Interviewer: The target is imidazole glycerol phosphate synthase subunit HisH: MQTVAVIDYGMGNLHSVAKALEHVGAGKVLVTSDASVIREADRVVFPGVGAIRDCMAEIRRLGFDSLVREVSQDRPFLGICVGMQALLEHSEENAGVDCIGLFPGQVRFFGKDLQEEGEHLKVPHMGWNEVSQTIDHPLWHDIPDRARFYFVHSYYINAGKPGQVVGRGHYGVDFAAALADGSRFAVQFHPEKSHTHGLQLLQNFIAWDGRW

The starting minibinder is: RRPGQREGETEDEYRERMERETNERFQELLERRNLPQDELDTLEEGSPEFKELLRRVHDNAIQAMNEVLP

Predicted starting complex, target first:
Amino acid sequence: MQTVAVIDYGMGNLHSVAKALEHVGAGKVLVTSDASVIREADRVVFPGVGAIRDCMAEIRRLGFDSLVREVSQDRPFLGICVGMQALLEHSEENAGVDCIGLFPGQVRFFGKDLQEEGEHLKVPHMGWNEVSQTIDHPLWHDIPDRARFYFVHSYYINAGKPGQVVGRGHYGVDFAAALADGSRFAVQFHPEKSHTHGLQLLQNFIAWDGRW
Amino acid sequence: RRPGQREGETEDEYRERMERETNERFQELLERRNLPQDELDTLEEGSPEFKELLRRVHDNAIQAMNEVLP
Repeated sequence: MQTVAVIDYGMGNLHSVAKALEHVGAGKVLVTSDASVIREADRVVFPGVGAIRDCMAEIRRLGFDSLVREVSQDRPFLGICVGMQALLEHSEENAGVDCIGLFPGQVRFFGKDLQEEGEHLKVPHMGWNEVSQTIDHPLWHDIPDRARFYFVHSYYINAGKPGQVVGRGHYGVDFAAALADGSRFAVQFHPEKSHTHGLQLLQNFIAWDGRW
Repeated sequence: RRPGQREGETEDEYRERMERETNERFQELLERRNLPQDELDTLEEGSPEFKELLRRVHDNAIQAMNEVLP
């Protein structure tokens, strides 16, 4: 039986993520802060919501920055929302927060003057929006291009390596909606709340062998 | 059918309705609590007041997401 660890550092939509994984047929889902359980899991999910400064403080306090680097090397790993942003090098949030640094690039504020075709866009970006599949990946299986997913974020990823951007969103600016590298996949949206296409992505994650 | 999905409603129609209803509920919560998203435009970016309002708006959006979307 395959075990999926949902990393619990006190932040993230933990119960919704676990429930969605169980719904799509994950074998054993463990919401845990126990590093040895996480190290032994077959798949790892790294969620996060809220202020990235608070997330990174808890991640560092628990030694989970080292743990995430370790477990994401050799098994399927999924970062969600702030869990994605924490994998970047640096975030502008909270006057600057250094992050785990698994993906090159920066997390930027959308800005107060965000516009689309001369229309003012409100921050945070919240609601359903399209994701363009910019590079093929197993996690896109049976998901149509420009499928809608649910977003809630005030900061976006300006990726440092275009070959890692597997999904692109647009909200006044283009941003990385999904990043991938080896066995790592990360999304800005909330697949656990994104209805059919979010559940399909989670189903693809539990079926994935981690190779890309 | 998903909880709250209407008879005859396609998945896309359900999603669009849930987006609209989530936004309406969010605006109602913001108005009731004096946390209107438009007020962010009146505050200096990076000020303590801007940061606090942004945090509260974001927290209410997460709450609405969890209450409305299954």

Designer: All structures and outcomes here are computed predictions, with no binding measured.

Interviewer: What do the binder swaps E19L, L43Q and F50V do?

Designer: They are strongly disfavored by the calculation, which can no longer place the binder reliably. Originally, Glu19 forms a salt bridge with target Arg148, the Leu43 backbone hydrogen-bonds to target Lys112, and Phe50 rests against target Phe109 and Lys112. Losing the charge or the aromatic ring could matter, but the effects can't be separated.

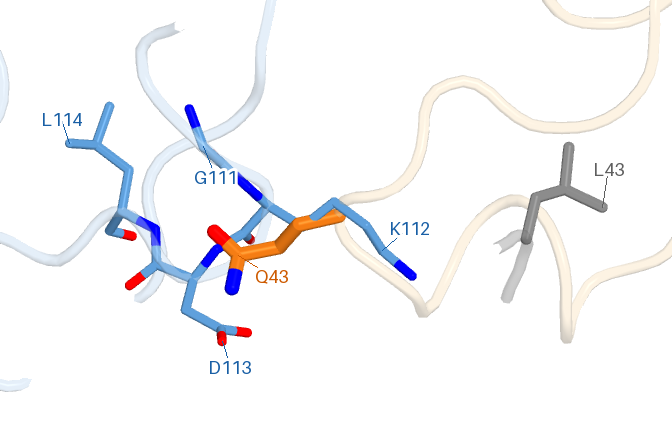
L43Q, with the old side chain gray, the new one orange, and target residues including Gly111 and Lys112 blue. Here and below, any dashes link polar atoms that lie close in one sampled model; the discussion ignores those that don't recur across predictions.

Interviewer: How about F26M, L40Q and A61S?

Designer: That comes out far behind in the prediction, with no dependable binding mode. Phe26 had covered target Met126, while Leu40 and Ala61 only grazed the target. Losing the ring may cost packing, and the polar replacements might unsettle the binder's own helices.

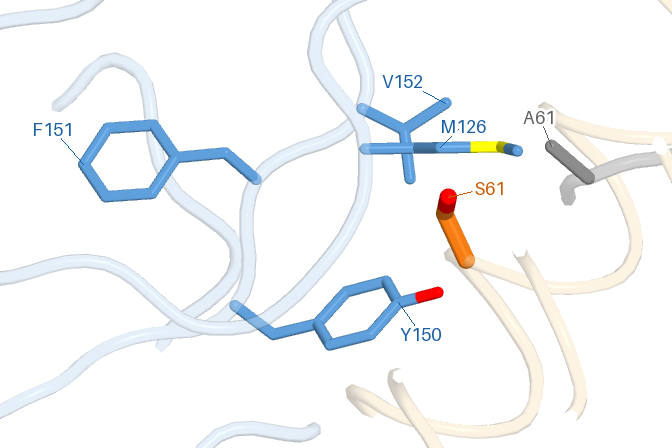
A61S near target Met126 and Val152.

Interviewer: And E11T, D38Q and M65Q?

Designer: They are predicted to weaken binding, and the binder's placement becomes uncertain. Glu11 was peripheral, Asp38 paired with target Lys122, and Met65 in helix 3 nestled against target Tyr150, His190 and Lys193. A polar amide may suit that site less than methionine does.

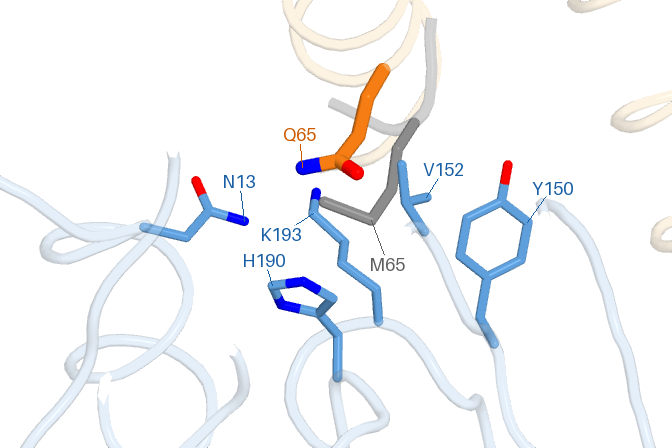
M65Q among target Tyr150, His190 and Lys193.

Interviewer: What happens with N66S alone?

Designer: It is predicted to be highly deleterious. Asn66, in helix 3, hydrogen-bonds to target Asn13, and with serine no convincing complex emerges. Serine is polar too, but shorter, so I infer that the amide's reach and geometry matter.

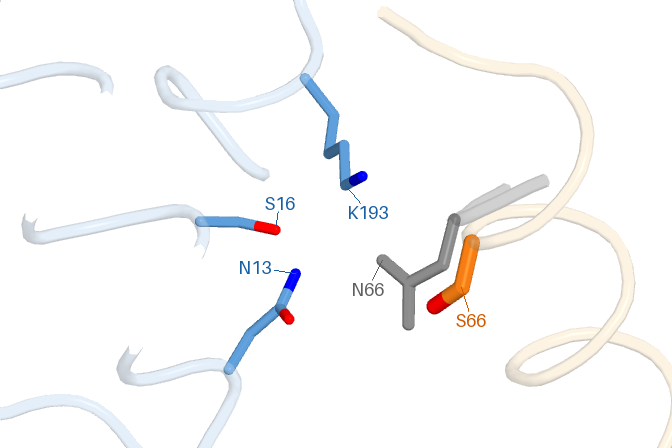
N66S beside target Asn13, Ser16 and Lys193.

Interviewer: What about D41M, V57E and L69F?

Designer: The calculation heavily disfavors them, leaving the pose unresolved. Asp41 had hydrogen-bonded to target His120, Val57 touched target Pro124, and Leu69 lay against target Tyr150 and Lys193. Removing a polar partner or putting a charge beside proline could each hurt.

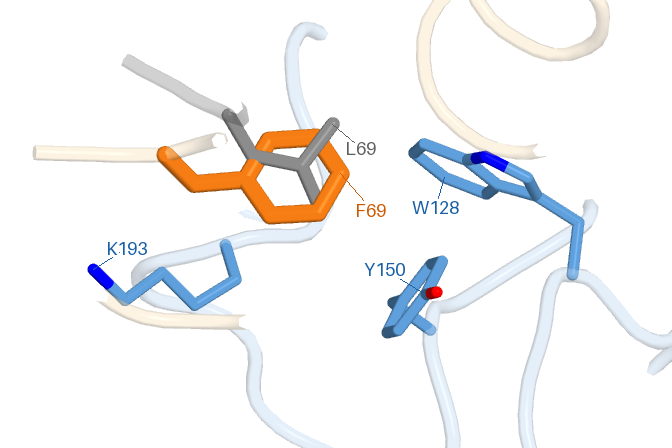
L69F near target Trp128, Tyr150 and Lys193.

Interviewer: How does a round of E11D, E45R and I62E fare?

Designer: It comes out behind in the prediction, without a trustworthy pose. Glu11 contributed little contact, but the loop residue Glu45 lay along target Phe109 and Lys112, hydrogen-bonding to the lysine's backbone. Arginine there might repel that lysine, while I62E puts a charge where isoleucine met hydrophobic target Val152.

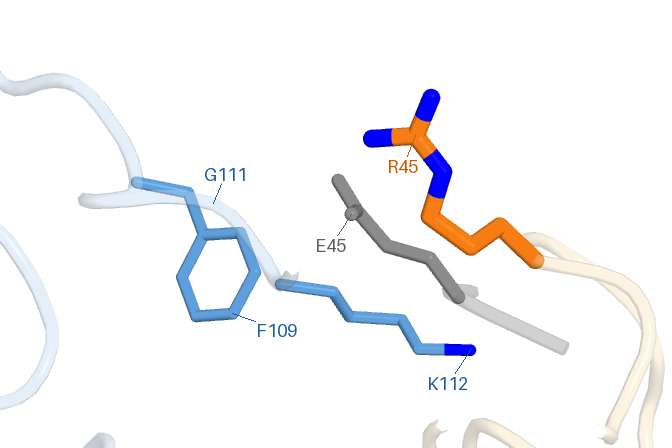
E45R beside target Phe109, Gly111 and Lys112.

Interviewer: And N23L, E44D and L54I?

Designer: Together they are predicted to be deleterious, and the new contacts are unclear. Asn23 and Glu44 had little or no hold on the target, whereas Leu54 in helix 3 sat against target Phe109, Val123 and Ser154. That makes L54I a suspect, though this round doesn't isolate it.

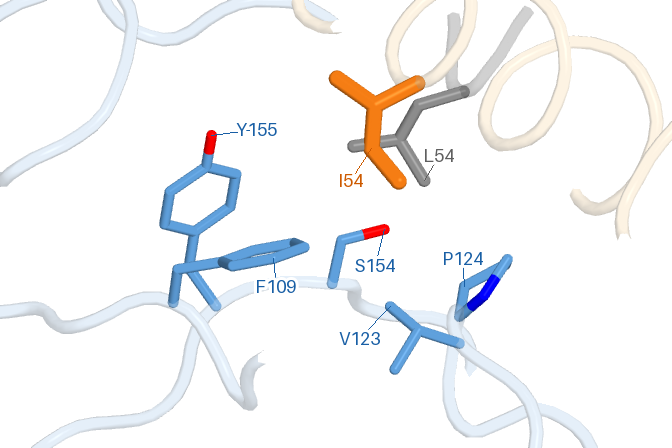
L54I among target Phe109, Val123 and Ser154.

Interviewer: What does L69F do by itself?

Designer: It is predicted to be neutral, so the starting design remains the current lead. Near the binder's tail, phenylalanine keeps leucine's contacts with target Tyr150 and Lys193 and also reaches target Trp128, to no evident advantage. The earlier loss involving L69F therefore probably came from D41M, V57E or the combination.

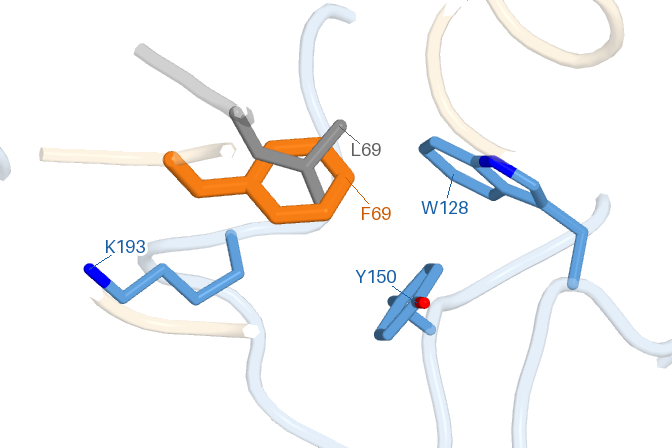
L69F with target Trp128, Tyr150 and Lys193.

Interviewer: And D38N?

Designer: The prediction is about level, and the swap isn't kept. Asp38 in helix 2 forms a salt bridge with target Lys122, which the uncharged asparagine only brushes. That charge pair appears dispensable, perhaps because water competes well for both partners.

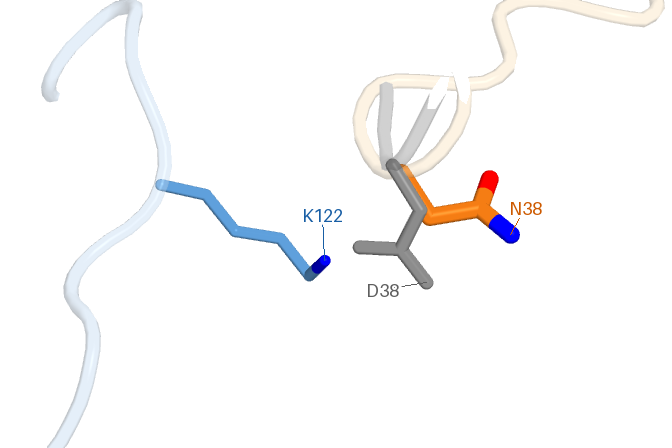
D38N beside target Lys122.

Interviewer: What comes of E19D, K51N and H58Y?

Designer: They are strongly favored by the calculation, and all three enter the current lead. In helix 3, His58 touched target Val152. Tyrosine keeps that contact, adds target Gly50 and His153, and hydrogen-bonds to the Gly50 backbone. In helix 1, the shorter Asp19 stays against target Trp128 but gives up the salt bridge to target Arg148, which binder Arg15 now lies against despite their like charges. Asn51 only skims target Asn94. Both the tyrosine's contacts and the changes along helix 1 could contribute.

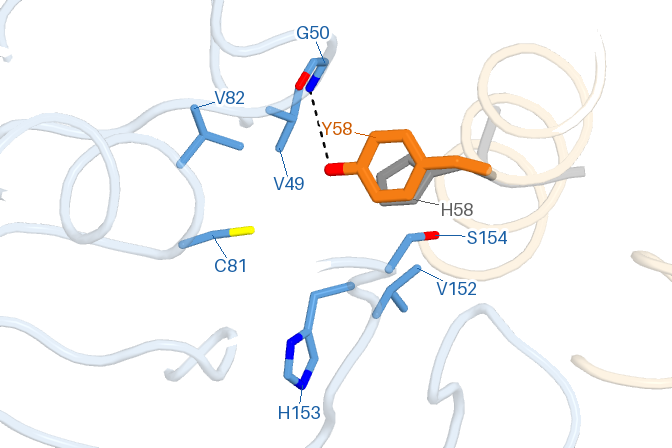
H58Y among target Gly50, Val152 and His153.

Interviewer: From that design, what about R2P, D19E and A61G?

Designer: They are predicted to weaken binding sharply. Pro2 loses arginine's contact with target His195. Glu19 recovers the salt bridge to target Arg148, but binder Arg15 stops packing against that residue and target Trp128. Gly61, like alanine, makes little contact and may loosen helix 3. New contacts from binder Met18 and Thr22 evidently don't compensate.

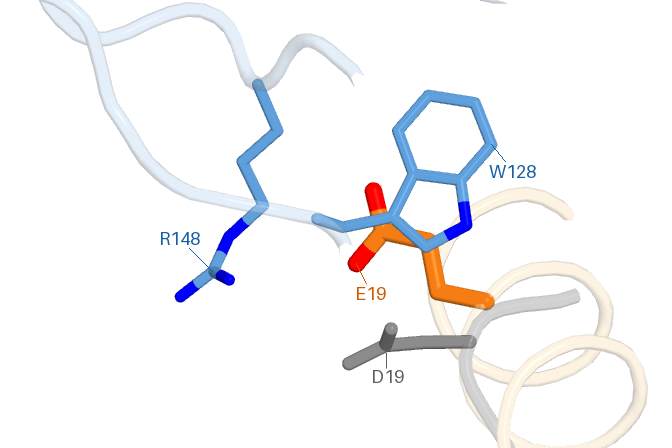
D19E beside target Trp128 and Arg148.

Interviewer: How do T22L, E45M and N66D compare?

Designer: They fall far behind the current lead in the prediction, with no settled pose. Thr22 had touched target Met126 and Tyr150. Methionine can't reproduce Glu45's hydrogen bond to the target Lys112 backbone, and Asp66 lacks the amide donor that asparagine could offer target Asn13. Any of these might be responsible.

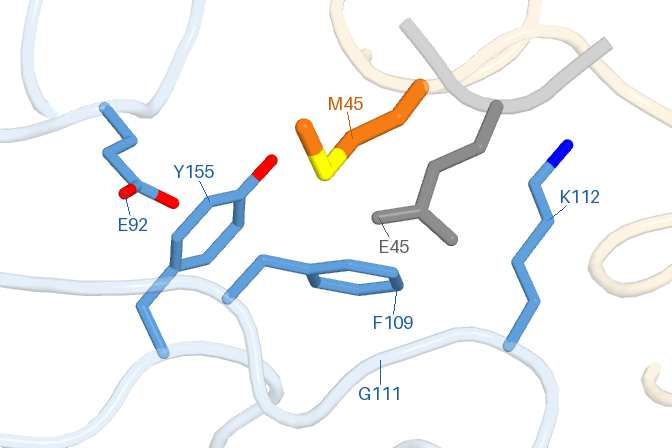
E45M near target Phe109, Lys112 and Tyr155.

Interviewer: What about Y58N?

Designer: It is predicted to strengthen binding, and joins the current lead. Asparagine gives up tyrosine's packing and its bond to target Gly50, hydrogen-bonding to target Ser154 instead. Elsewhere, binder Ala61 settles against target Met126, binder Gln5 bonds to target His195, and the binder's Arg15 backbone bonds to target Trp128. The smaller polar side chain may let the whole binder seat better.

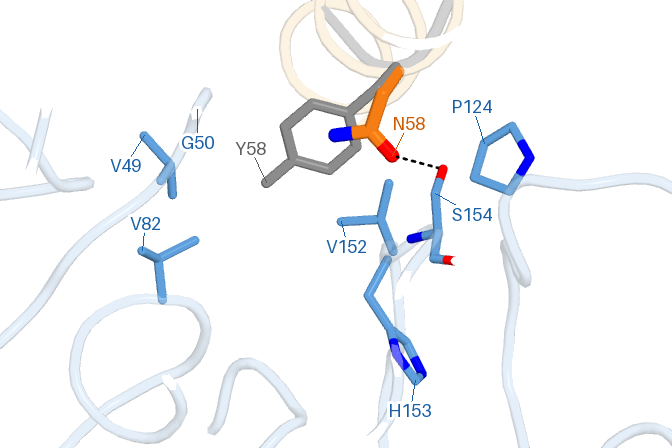
Y58N among target Gly50, Val152, His153 and Ser154.

Interviewer: And E11V, R15K and D19E?

Designer: That set is strongly disfavored by the calculation. Val11 loses glutamate's hydrogen bond to target Thr196, and Lys15 keeps none of arginine's contacts with target Trp128 and Arg148, perhaps for want of its flat guanidinium group. Binder Gln5 and Tyr14 lose contacts too. Glu19 again restores the salt bridge to target Arg148 without rescuing the design.

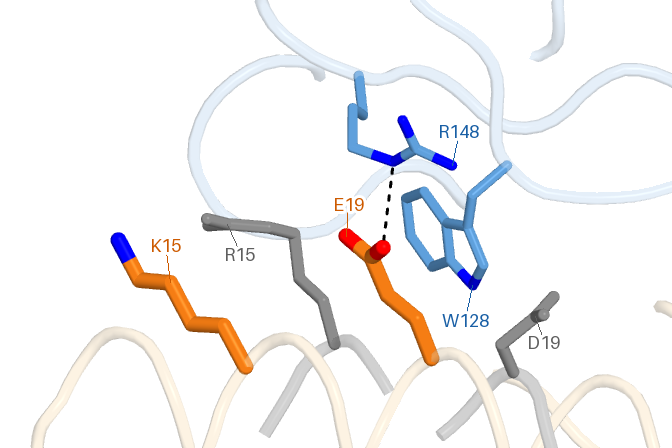
D19E and R15K beside target Trp128 and Arg148.

Interviewer: What does L54I do alone?

Designer: It is predicted to be very deleterious. Isoleucine touches target Phe109, Ser154 and Tyr155 just as leucine does, so the local contacts don't explain it. Farther away, binder Gln5 and Glu11 lose their hydrogen bonds, and binder Tyr14 leaves target Trp128. Branching closer to the backbone may shift how the binder sits.

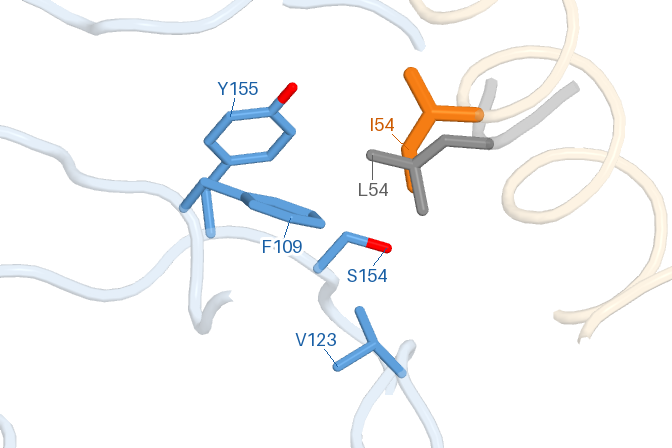
L54I among target Phe109, Ser154 and Tyr155.

Interviewer: Which design is best overall?

Designer: The one carrying E19D, K51N and H58N, which comes out far ahead of the start in the prediction: RRPGQREGETEDEYRERMDRETNERFQELLERRNLPQDELDTLEEGSPEFNELLRRVNDNAIQAMNEVLP

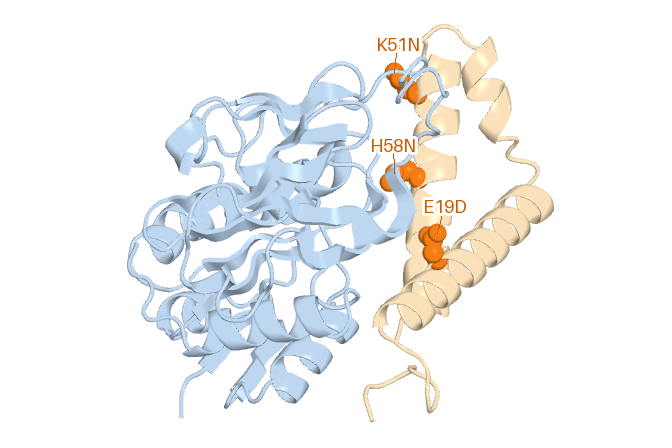
The final complex, with the target pale blue, the binder pale orange, and binder Asp19, Asn51 and Asn58 as orange spheres.

Interviewer: So what does this target want from a binder?

Designer: The predictions favor a hydrophobic face on helix 3 with well-placed amides. Single swaps give the clearest evidence: leucine over isoleucine at 54 against target Phe109, asparagine over tyrosine at 58 for target Ser154, and asparagine over serine at 66 for target Asn13.

Grouped swaps suggest, less firmly, keeping binder Phe26, Phe50, Ile62 and Met65 for nonpolar packing, Glu45 beside target Lys112, and Glu11 for target Thr196. They also point to binder Arg15 with the short Asp19 against target Trp128.

The predictions lean against putting charged or polar groups on the hydrophobic contacts, and against assuming that a similar side chain is a safe replacement. Nor do they reward every contact: a larger ring at binder position 69 adds no clear benefit, the salt bridge from 38 appears optional, and both designs that restore the one from 19 fall far behind.